A histidine sits on a strand of our target, a NapD family protein from Xanthomonadaceae, at the edge of a sheet surface lined with valine, leucine and isoleucine. We began with an 87-residue minibinder that laid its first and fourth helices across that surface. Every structure and outcome here was computed by a prediction model, and none was tested at the bench.

The target sequence was: MNDERHAEVHIASFVLQHRADALDVVRAALAAEPELELAIAGDTRSVVLCETADRFRVMDLIDALREVPGVLNVLLVHHHAEPPEALDEPVSPAVASGASA

The starting binder was: HSNRAEEKLIRHLERIAREYGFEPFLKRAIEKKGSAEELKSGLRKLLSEKAPADGGISPEEFRKIVEQMIVIIDLYLKAQKKKEKSQ

Co-folded model of the target and the binder:
Amino acid sequence: MNDERHAEVHIASFVLQHRADALDVVRAALAAEPELELAIAGDTRSVVLCETADRFRVMDLIDALREVPGVLNVLLVHHHAEPPEALDEPVSPAVASGASA
Amino acid sequence: HSNRAEEKLIRHLERIAREYGFEPFLKRAIEKKGSAEELKSGLRKLLSEKAPADGGISPEEFRKIVEQMIVIIDLYLKAQKKKEKSQ
């Protein structure tokens, strides 16, 4: 409970594989989802960013994208959670190994 | 705006690269606008020379992340070239 009270932001990136003629349909589907943003529009592969406060939304959004006509595959590249106040800047994770300074 | 989304994507990639220890390589690839082949070769060399020592990630998971990042960076560079030709 306490972790969710920190209003975590879940950040994920997807690679969409789609038909060349489906980009307009993909754009329309993304416009209907404020948590999704088209980062790269490619001919048959596009990159989508996801920022949401709900970890379960990430998987729901992937499932929804897979149902868009002309979308052939949705690949989750990476998913992580961050505190909202650190979202605007690159953030070093907790010192684990590479932070020799 | 697609530029803002691209900036968010780059920050996302930089965070991943920092977490897994290849941020200097990613920065070089983006700034040099290098070919996808050069990027793939460099990341594959990184994979063969270093295994991740942190985060409890397996070598297989690390390879998958690096390969997916290669795909994203290739798409990003192609999109940048299209913008240059449109101008």
């Amino acid at each position: 409970m306490n972790d969710e009270r920190h209003a975590e932001v879940h950040i994920a990136s997807f690679v969409l594989q789609h038909r060349a003629d489906a980009l307009d349909v993909v754009r329309a589907a993304l416009a209907a989802e404020p948590e999704l943003e088209l980062a790269i529009a490619g001919d048959t592969r596009s990159v989508v960013l996801c920022e949401t406060a709900d970890r379960f939304r990430v998987m729901d959004l992937i499932d929804a994208l897979r149902e868009v006509p002309g979308v052939l595959n949705v690949l989750l590249v990476h998913h992580h959670a961050e505190p909202p106040e650190a979202l605007d800047e690159p953030v070093s994770p907790a010192v684990a190994s590479g932070a020799s300074a | 705006h697609s530029n803002r989304a691209e900036e968010k994507l780059i920050r996302h990639l930089e965070r991943i690269a920092r977490e897994y220890g290849f941020e200097p390589f990613l920065k070089r690839a983006i700034e040099k606008k290098g070919s996808a082949e050069e990027l793939k070769s460099g990341l594959r060399k990184l994979l063969s020379e270093k295994a991740p020592a942190d985060g409890g990630i397996s070598p297989e998971e690390f390879r998958k992340i690096v390969e997916q990042m290669i795909v994203i960076i290739d798409l990003y560079l192609k999109a940048q070239k299209k913008k240059e030709k449109s101008q």

The histidine was the target's His78, and the binder's His12 and Ile16 rested against it. The binder's Leu9, Ile72 and Leu75 covered the greasy patch around the target's Val47, with salt bridges at the rim. All mutations were in the binder, each mutant being built on the best design so far.

With the starting design as the baseline, Arg15→Lys and Gln68→Glu sharply lowered predicted affinity. Arg15 had hydrogen-bonded to the target's His80 and paired with its Glu82, while Gln68 had leaned on its Val77. The mutant could not be placed reliably. A new charge beside a valine may have been costly, but the mutations could not be separated.

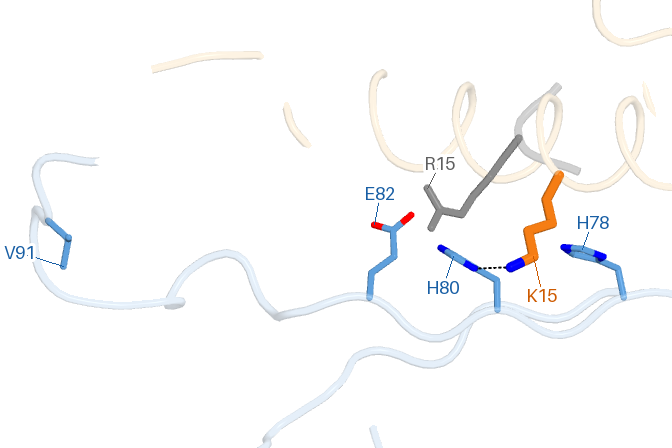
Arg15→Lys near the target's His78, His80 and Glu82, with the old side chain gray, the new one orange and target residues blue. Only one of the repeated predictions is pictured each time, with dashes for its possible hydrogen bonds; the discussion ignores those that don't recur across predictions.

Incorporating Ala5→Trp, Lys8→Tyr, His12→Asn and Tyr20→His was predicted to reduce affinity greatly. Ala5 had fitted against the target's Glu37 and Ala39, Lys8 had formed a salt bridge to that glutamate, His12 had hydrogen-bonded to its Ser13, and Tyr20 had grazed its His78. No dependable binding mode remained, perhaps because bulk arrived just as polar anchors were disturbed.

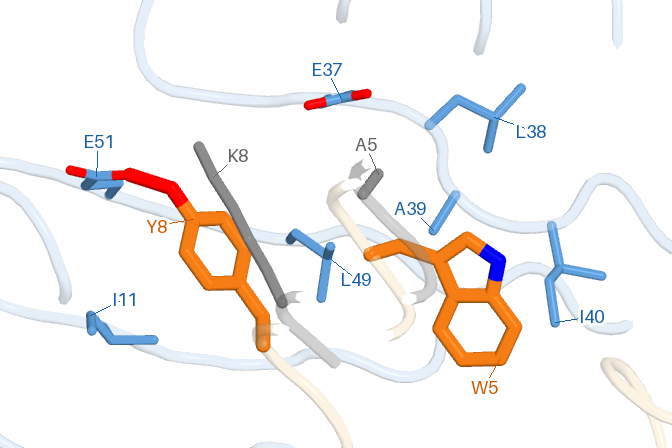
Ala5→Trp and Lys8→Tyr beside the target's Glu37, Ala39 and Leu49.

We assessed Glu6→Ala with Lys82→Met, and the modelled binder badly underperformed the best design so far. Glu6 had only brushed the target's Ala39, but Lys82 had paired with its Asp43, which neutral methionine cannot do. That loss was a plausible cause, although the new arrangement was too uncertain to inspect.

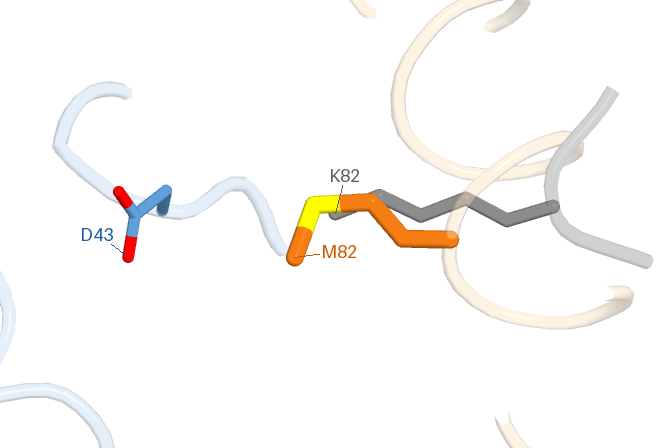
Lys82→Met beside the target's Asp43.

The predicted affinity conferred by Arg15→Ser and Ala79→Phe trailed that of the starting design by a wide margin. Serine gave up the charge that had engaged the target's Glu82, and phenylalanine put a large ring where alanine had just reached its Ile40. With no trustworthy complex, neither could be singled out.

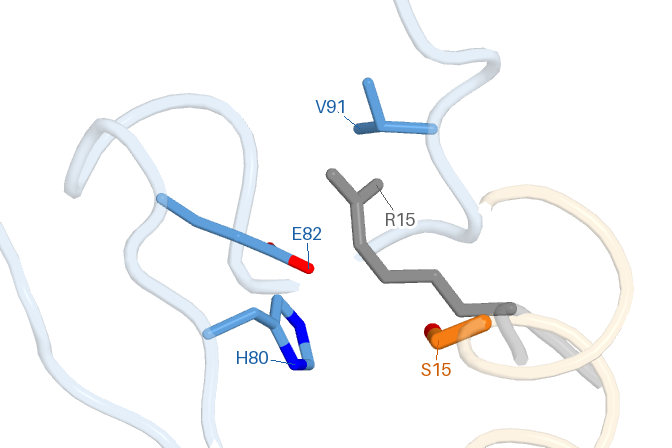
Arg15→Ser, laid onto the earlier pose, near the target's His80 and Glu82.

Against the same baseline, Glu6→Asp, Lys8→Val, Leu9→Arg and Leu75→Phe lowered computed affinity steeply. The binder's Leu9 had nestled among the target's Ala39, Ile40, Val47 and Leu49, and the binder's Leu75 had covered part of the same patch. The model found no convincing fit. Burying arginine there was probably expensive, and valine also gave up the bridge to the target's Glu37.

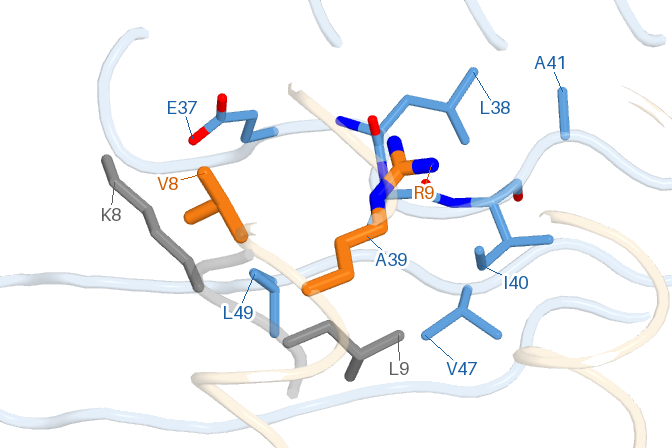
Leu9→Arg and Lys8→Val, laid onto the earlier pose, by the target's Glu37, Ile40, Val47 and Leu49.

Incorporating Met69→Val and Tyr76→Leu boosted predicted affinity, and both were carried forward. Position 69 had no lasting contact with the target in either form. Leu76 rested on the target's Ile40, as tyrosine had. A compact aliphatic side chain may have suited that isoleucine better, though the unchanged contacts did not explain the gain.

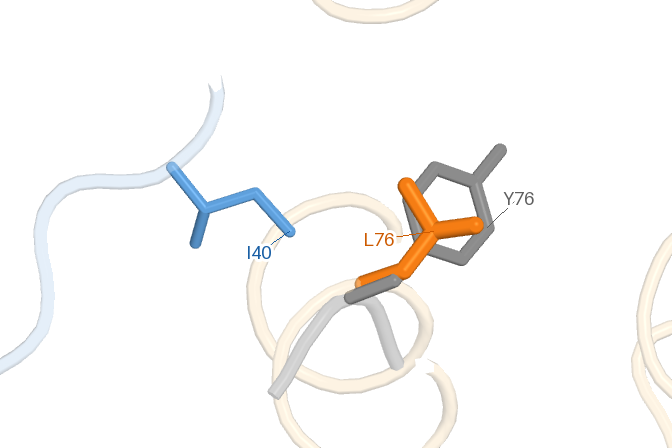
Tyr76→Leu against the target's Ile40.

We assessed Gln68→Gly with Val71→Ile, and the binder outperformed the best design so far in the model, so both were kept. Glycine only skimmed the target's Leu75 and Val77, where glutamine had leaned on the valine. Ile71 settled against the target's Val15, which the shorter Val71 had hardly reached, and the binder's Ile65 now met the target's His78. Together, the mutations seemed to seat helix 4 more snugly.

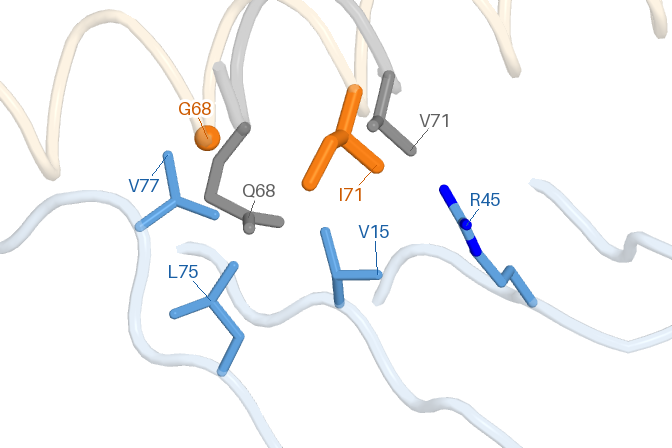
Val71→Ile and Gln68→Gly by the target's Val15, Arg45, Leu75 and Val77.

The expected affinity conferred by Asn3→Thr, Lys8→Arg, Pro24→Asp and Glu60→Ala roughly equalled that of the best design so far. Arg8 kept the bridge to the target's Glu37, added one to its Glu51 and lay against its Leu49. Thr3 lost a faint touch on the target, and the other positions were away from it. The added contacts brought no net benefit, and the mutant was set aside.

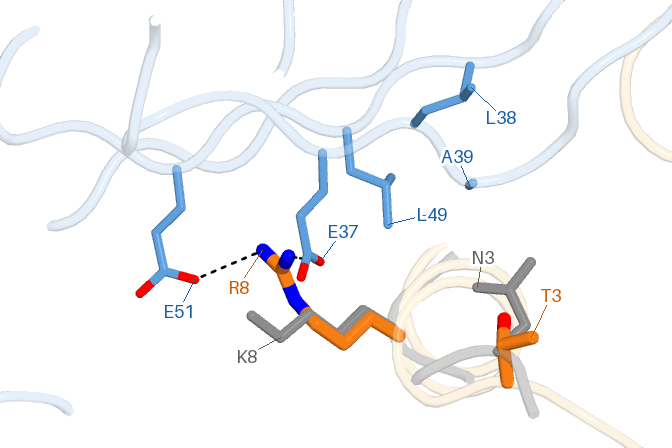
Lys8→Arg and Asn3→Thr near the target's Glu37, Ala39, Leu49 and Glu51.

With the best design so far as the baseline, Leu9→Arg and Arg15→Met cut predicted affinity drastically. Methionine could not pair with the target's Glu82, and arginine again displaced the leucine from the hydrophobic patch. Once more the binder had no reliable placement, consistent with a charge being unwelcome at position 9.

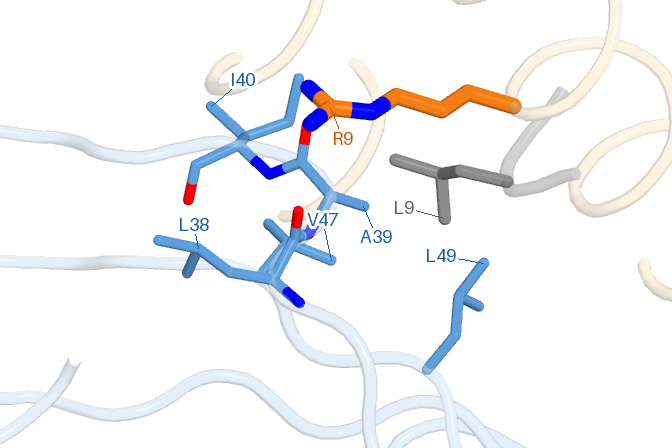
Leu9→Arg, laid onto the earlier pose, among the target's Ala39, Ile40, Val47 and Leu49.

Incorporating His12→Gln and Leu75→Asn reduced modelled affinity severely. His12 had fitted among the target's Ile11, Ala12, Ser13, Leu49 and His78, whereas glutamine made only glancing contacts and lost the hydrogen bond to Ser13. Asn75 hydrogen-bonded to the backbone of the target's Arg45, but set a polar amide against its Ile40 and Val47. The binder's Ile65 also left the target's His78. The new bond apparently could not repay the lost fit.

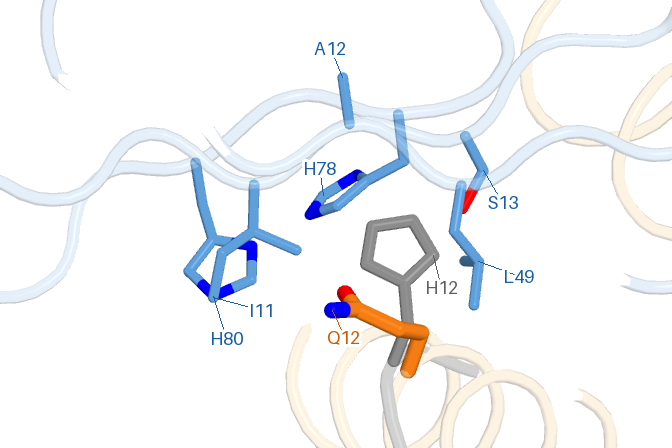
His12→Gln by the target's Ile11, Ser13, Leu49 and His78.

We assessed Ala5→Val, Glu6→Gln, Lys8→Arg and Arg15→Tyr, and the binder was predicted to perform like the best design so far, which stayed in place. Val5 reached the target's Leu49, Gln6 hydrogen-bonded to the backbone of its Ala39, and Arg8 bridged its Glu37 and Glu51. Tyr15 lay against the target's His78 and His80, giving up arginine's polar links, while the binder's Tyr20 gained a hydrogen bond to His78. Gains and losses may have cancelled.

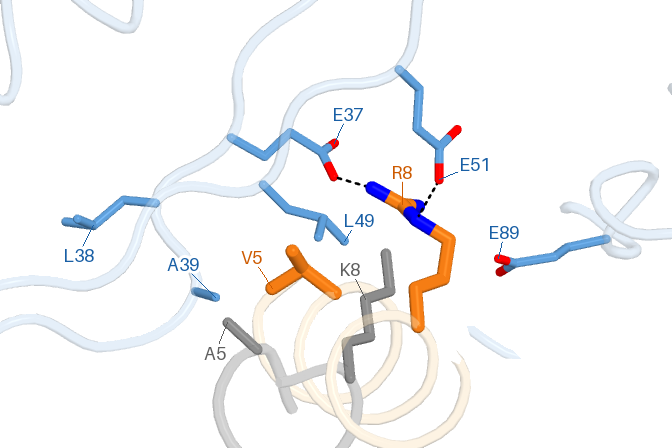
Ala5→Val and Lys8→Arg near the target's Glu37, Ala39, Leu49 and Glu51.

The computed affinity conferred by Glu19→Asp and Tyr20→Glu trailed that of the best design so far. Both positions merely grazed the target's His78 before and after, though the binder's Ala5 slipped off the target's Glu37. These contacts explained little, and the tyrosine ring may have supported the binder's own structure.

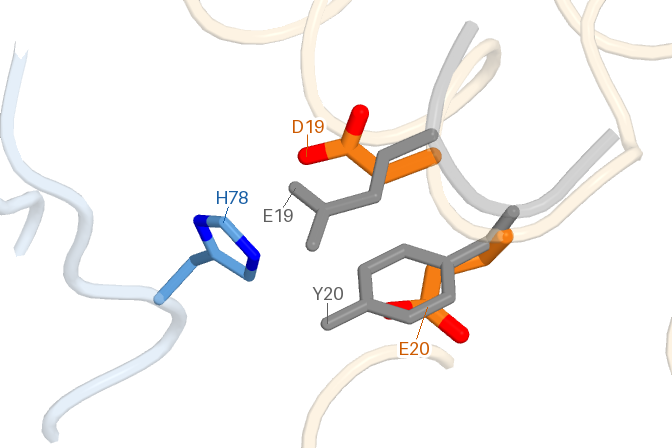
Tyr20→Glu and Glu19→Asp near the target's His78.

Against the best design so far, Glu6→Asp and Ile65→Leu kept predicted affinity near baseline and were not adopted. Asp6 still brushed the target's Ala39, and Leu65 still leaned on its His78. The binder's Ile71 gained the target's Arg45 as the binder's Leu75 lost the target's Val47, apparently an even trade.

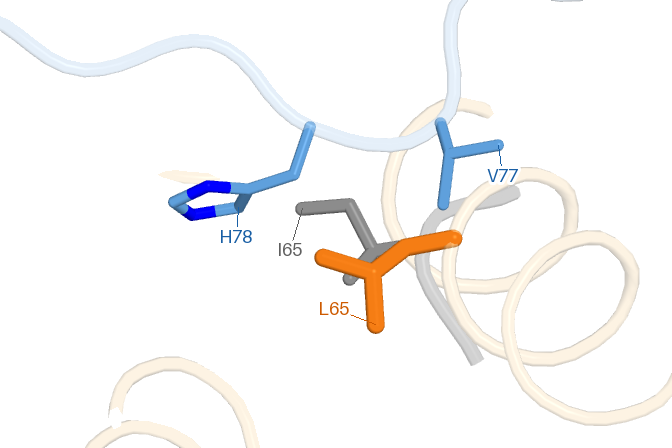
Ile65→Leu beside the target's Val77 and His78.

Incorporating Lys8→Arg, Arg15→Thr, Glu19→Leu and Gly42→Ala boosted expected affinity, and all were carried forward. Arg8 again bridged the target's Glu37 and Glu51. Thr15 rested on the target's His80 without the bridge to its Glu82, so that bridge was dispensable here. Leu19 only skimmed the target's His78, and Ala42, away from the interface, may have steadied helix 3. Arg8 had already appeared in mutants that merely tied, so it could not take sole credit.

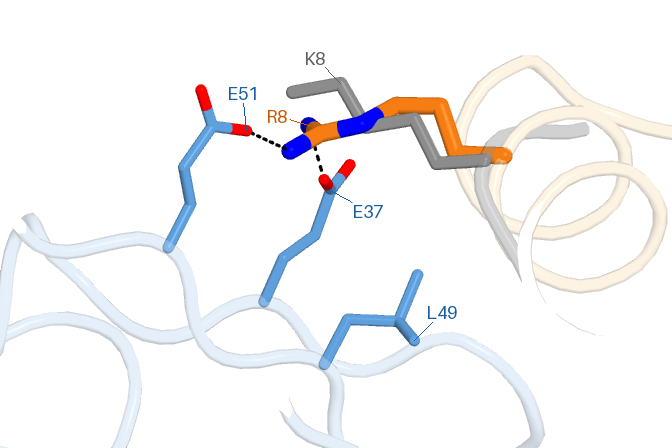
Lys8→Arg by the target's Glu37, Leu49 and Glu51.

We assessed Leu9→Phe, His12→Gln, Ile16→Gln and Ile72→Glu, and the modelled binder fell far short of the best design so far. Phe9 kept leucine's partners and Gln16 stayed on the target's His78, but Gln12 retained only that histidine. Glu72 left the target's Val47 and hydrogen-bonded to its Ser13, placing a charge against its Val15 and Val77. The binder shifted, and its Thr15 and Ile65 lost their contacts. The buried charge and missing histidine ring were likely culprits.

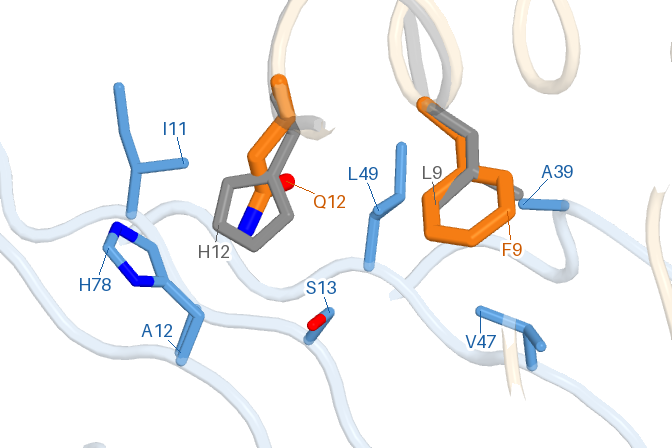
His12→Gln and Leu9→Phe by the target's Ser13, Val47, Leu49 and His78.

The predicted affinity conferred by Tyr20→Leu and Ser86→Ala lagged behind that of the best design so far. Leu20 lost tyrosine's light touch on the target's His78, position 86 stayed clear of the target, and the binder moved. So small a lost contact hardly explained this, hinting again at a structural role for Tyr20.

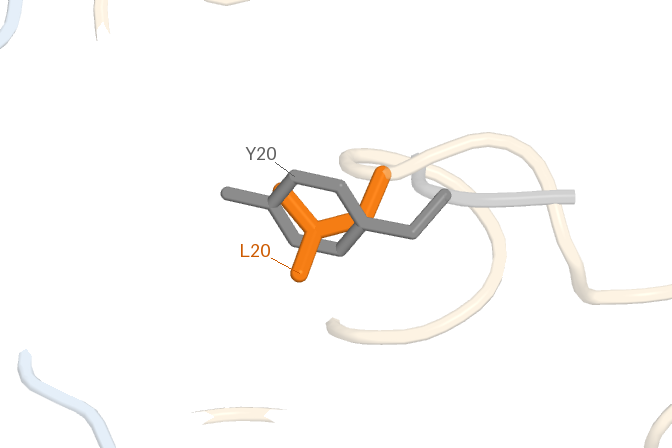
Tyr20→Leu, with the old binder laid onto the new pose and no target residue close enough to draw.

Relative to the best design so far, His1→Ser and Ile16→Val left computed affinity about level and were not retained. Position 1 stayed off the interface. Val16 met the target's His78 as isoleucine had, suggesting that a smaller branched side chain sufficed.

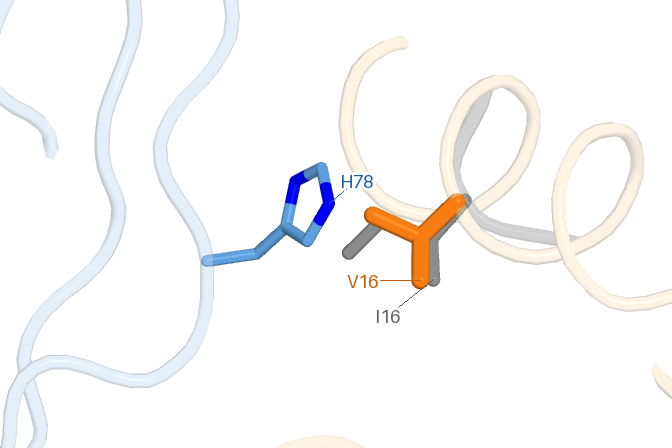
Ile16→Val against the target's His78.

Incorporating Tyr20→Trp and Ile71→Ala reduced predicted affinity. Trp20 gained a hydrogen bond to the target's His78, but Ala71 no longer reached its Val15 and only brushed its Arg45. Lost hydrophobic cover probably mattered, although every other mutant replacing Tyr20 had also fared worse.

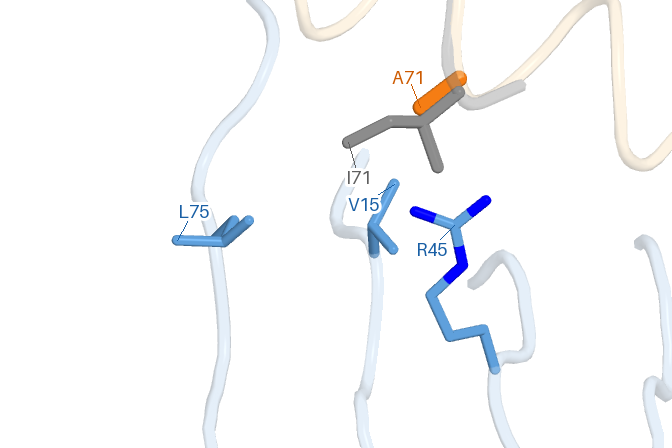
Ile71→Ala near the target's Val15, Arg45 and Leu75.

The best design overall therefore carried Lys8→Arg, Arg15→Thr, Glu19→Leu, Gly42→Ala, Gln68→Gly, Met69→Val, Val71→Ile and Tyr76→Leu. It was predicted to bind far better than the start, with a confidently modelled interface.

Its sequence was: HSNRAEERLIRHLETIARLYGFEPFLKRAIEKKGSAEELKSALRKLLSEKAPADGGISPEEFRKIVEGVIIIIDLLLKAQKKKEKSQ

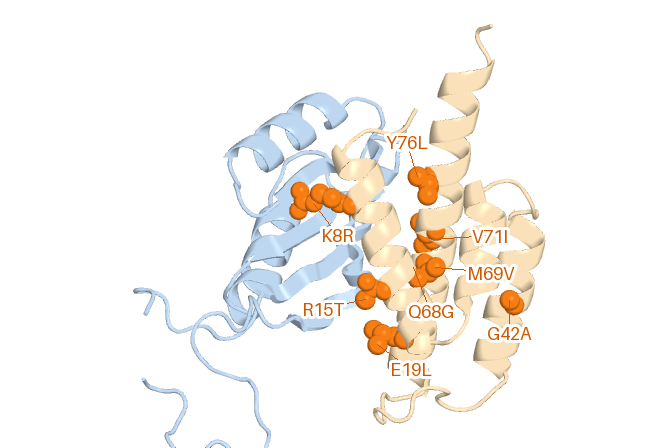
The final complex, with the target pale blue, the binder pale orange and side chains that differ from the start as orange spheres.

So what did this target want? The predictions favored an aliphatic centre, with the binder's Leu9, Ile71, Ile72, Leu75 and Leu76 covering the target's Val15, Ile40, Val47, Leu49 and Val77. They favored histidine at binder position 12, hydrogen-bonded to the target's Ser13, and modest hydrophobic side chains at 16 and 65 against its His78. At the rim, they suited a small residue at binder position 5, a positive charge at 8 facing the target's Glu37 and Glu51, and tyrosine left at 20, while 15 needed no charge.

Because the mutations came in groups, the warnings were inferences too. The predictions argued against charged or polar side chains at binder positions 9, 72 and 75, against replacing His12, and against shrinking Ile71. A new hydrogen bond did not rescue the mutants that gave up hydrophobic fit.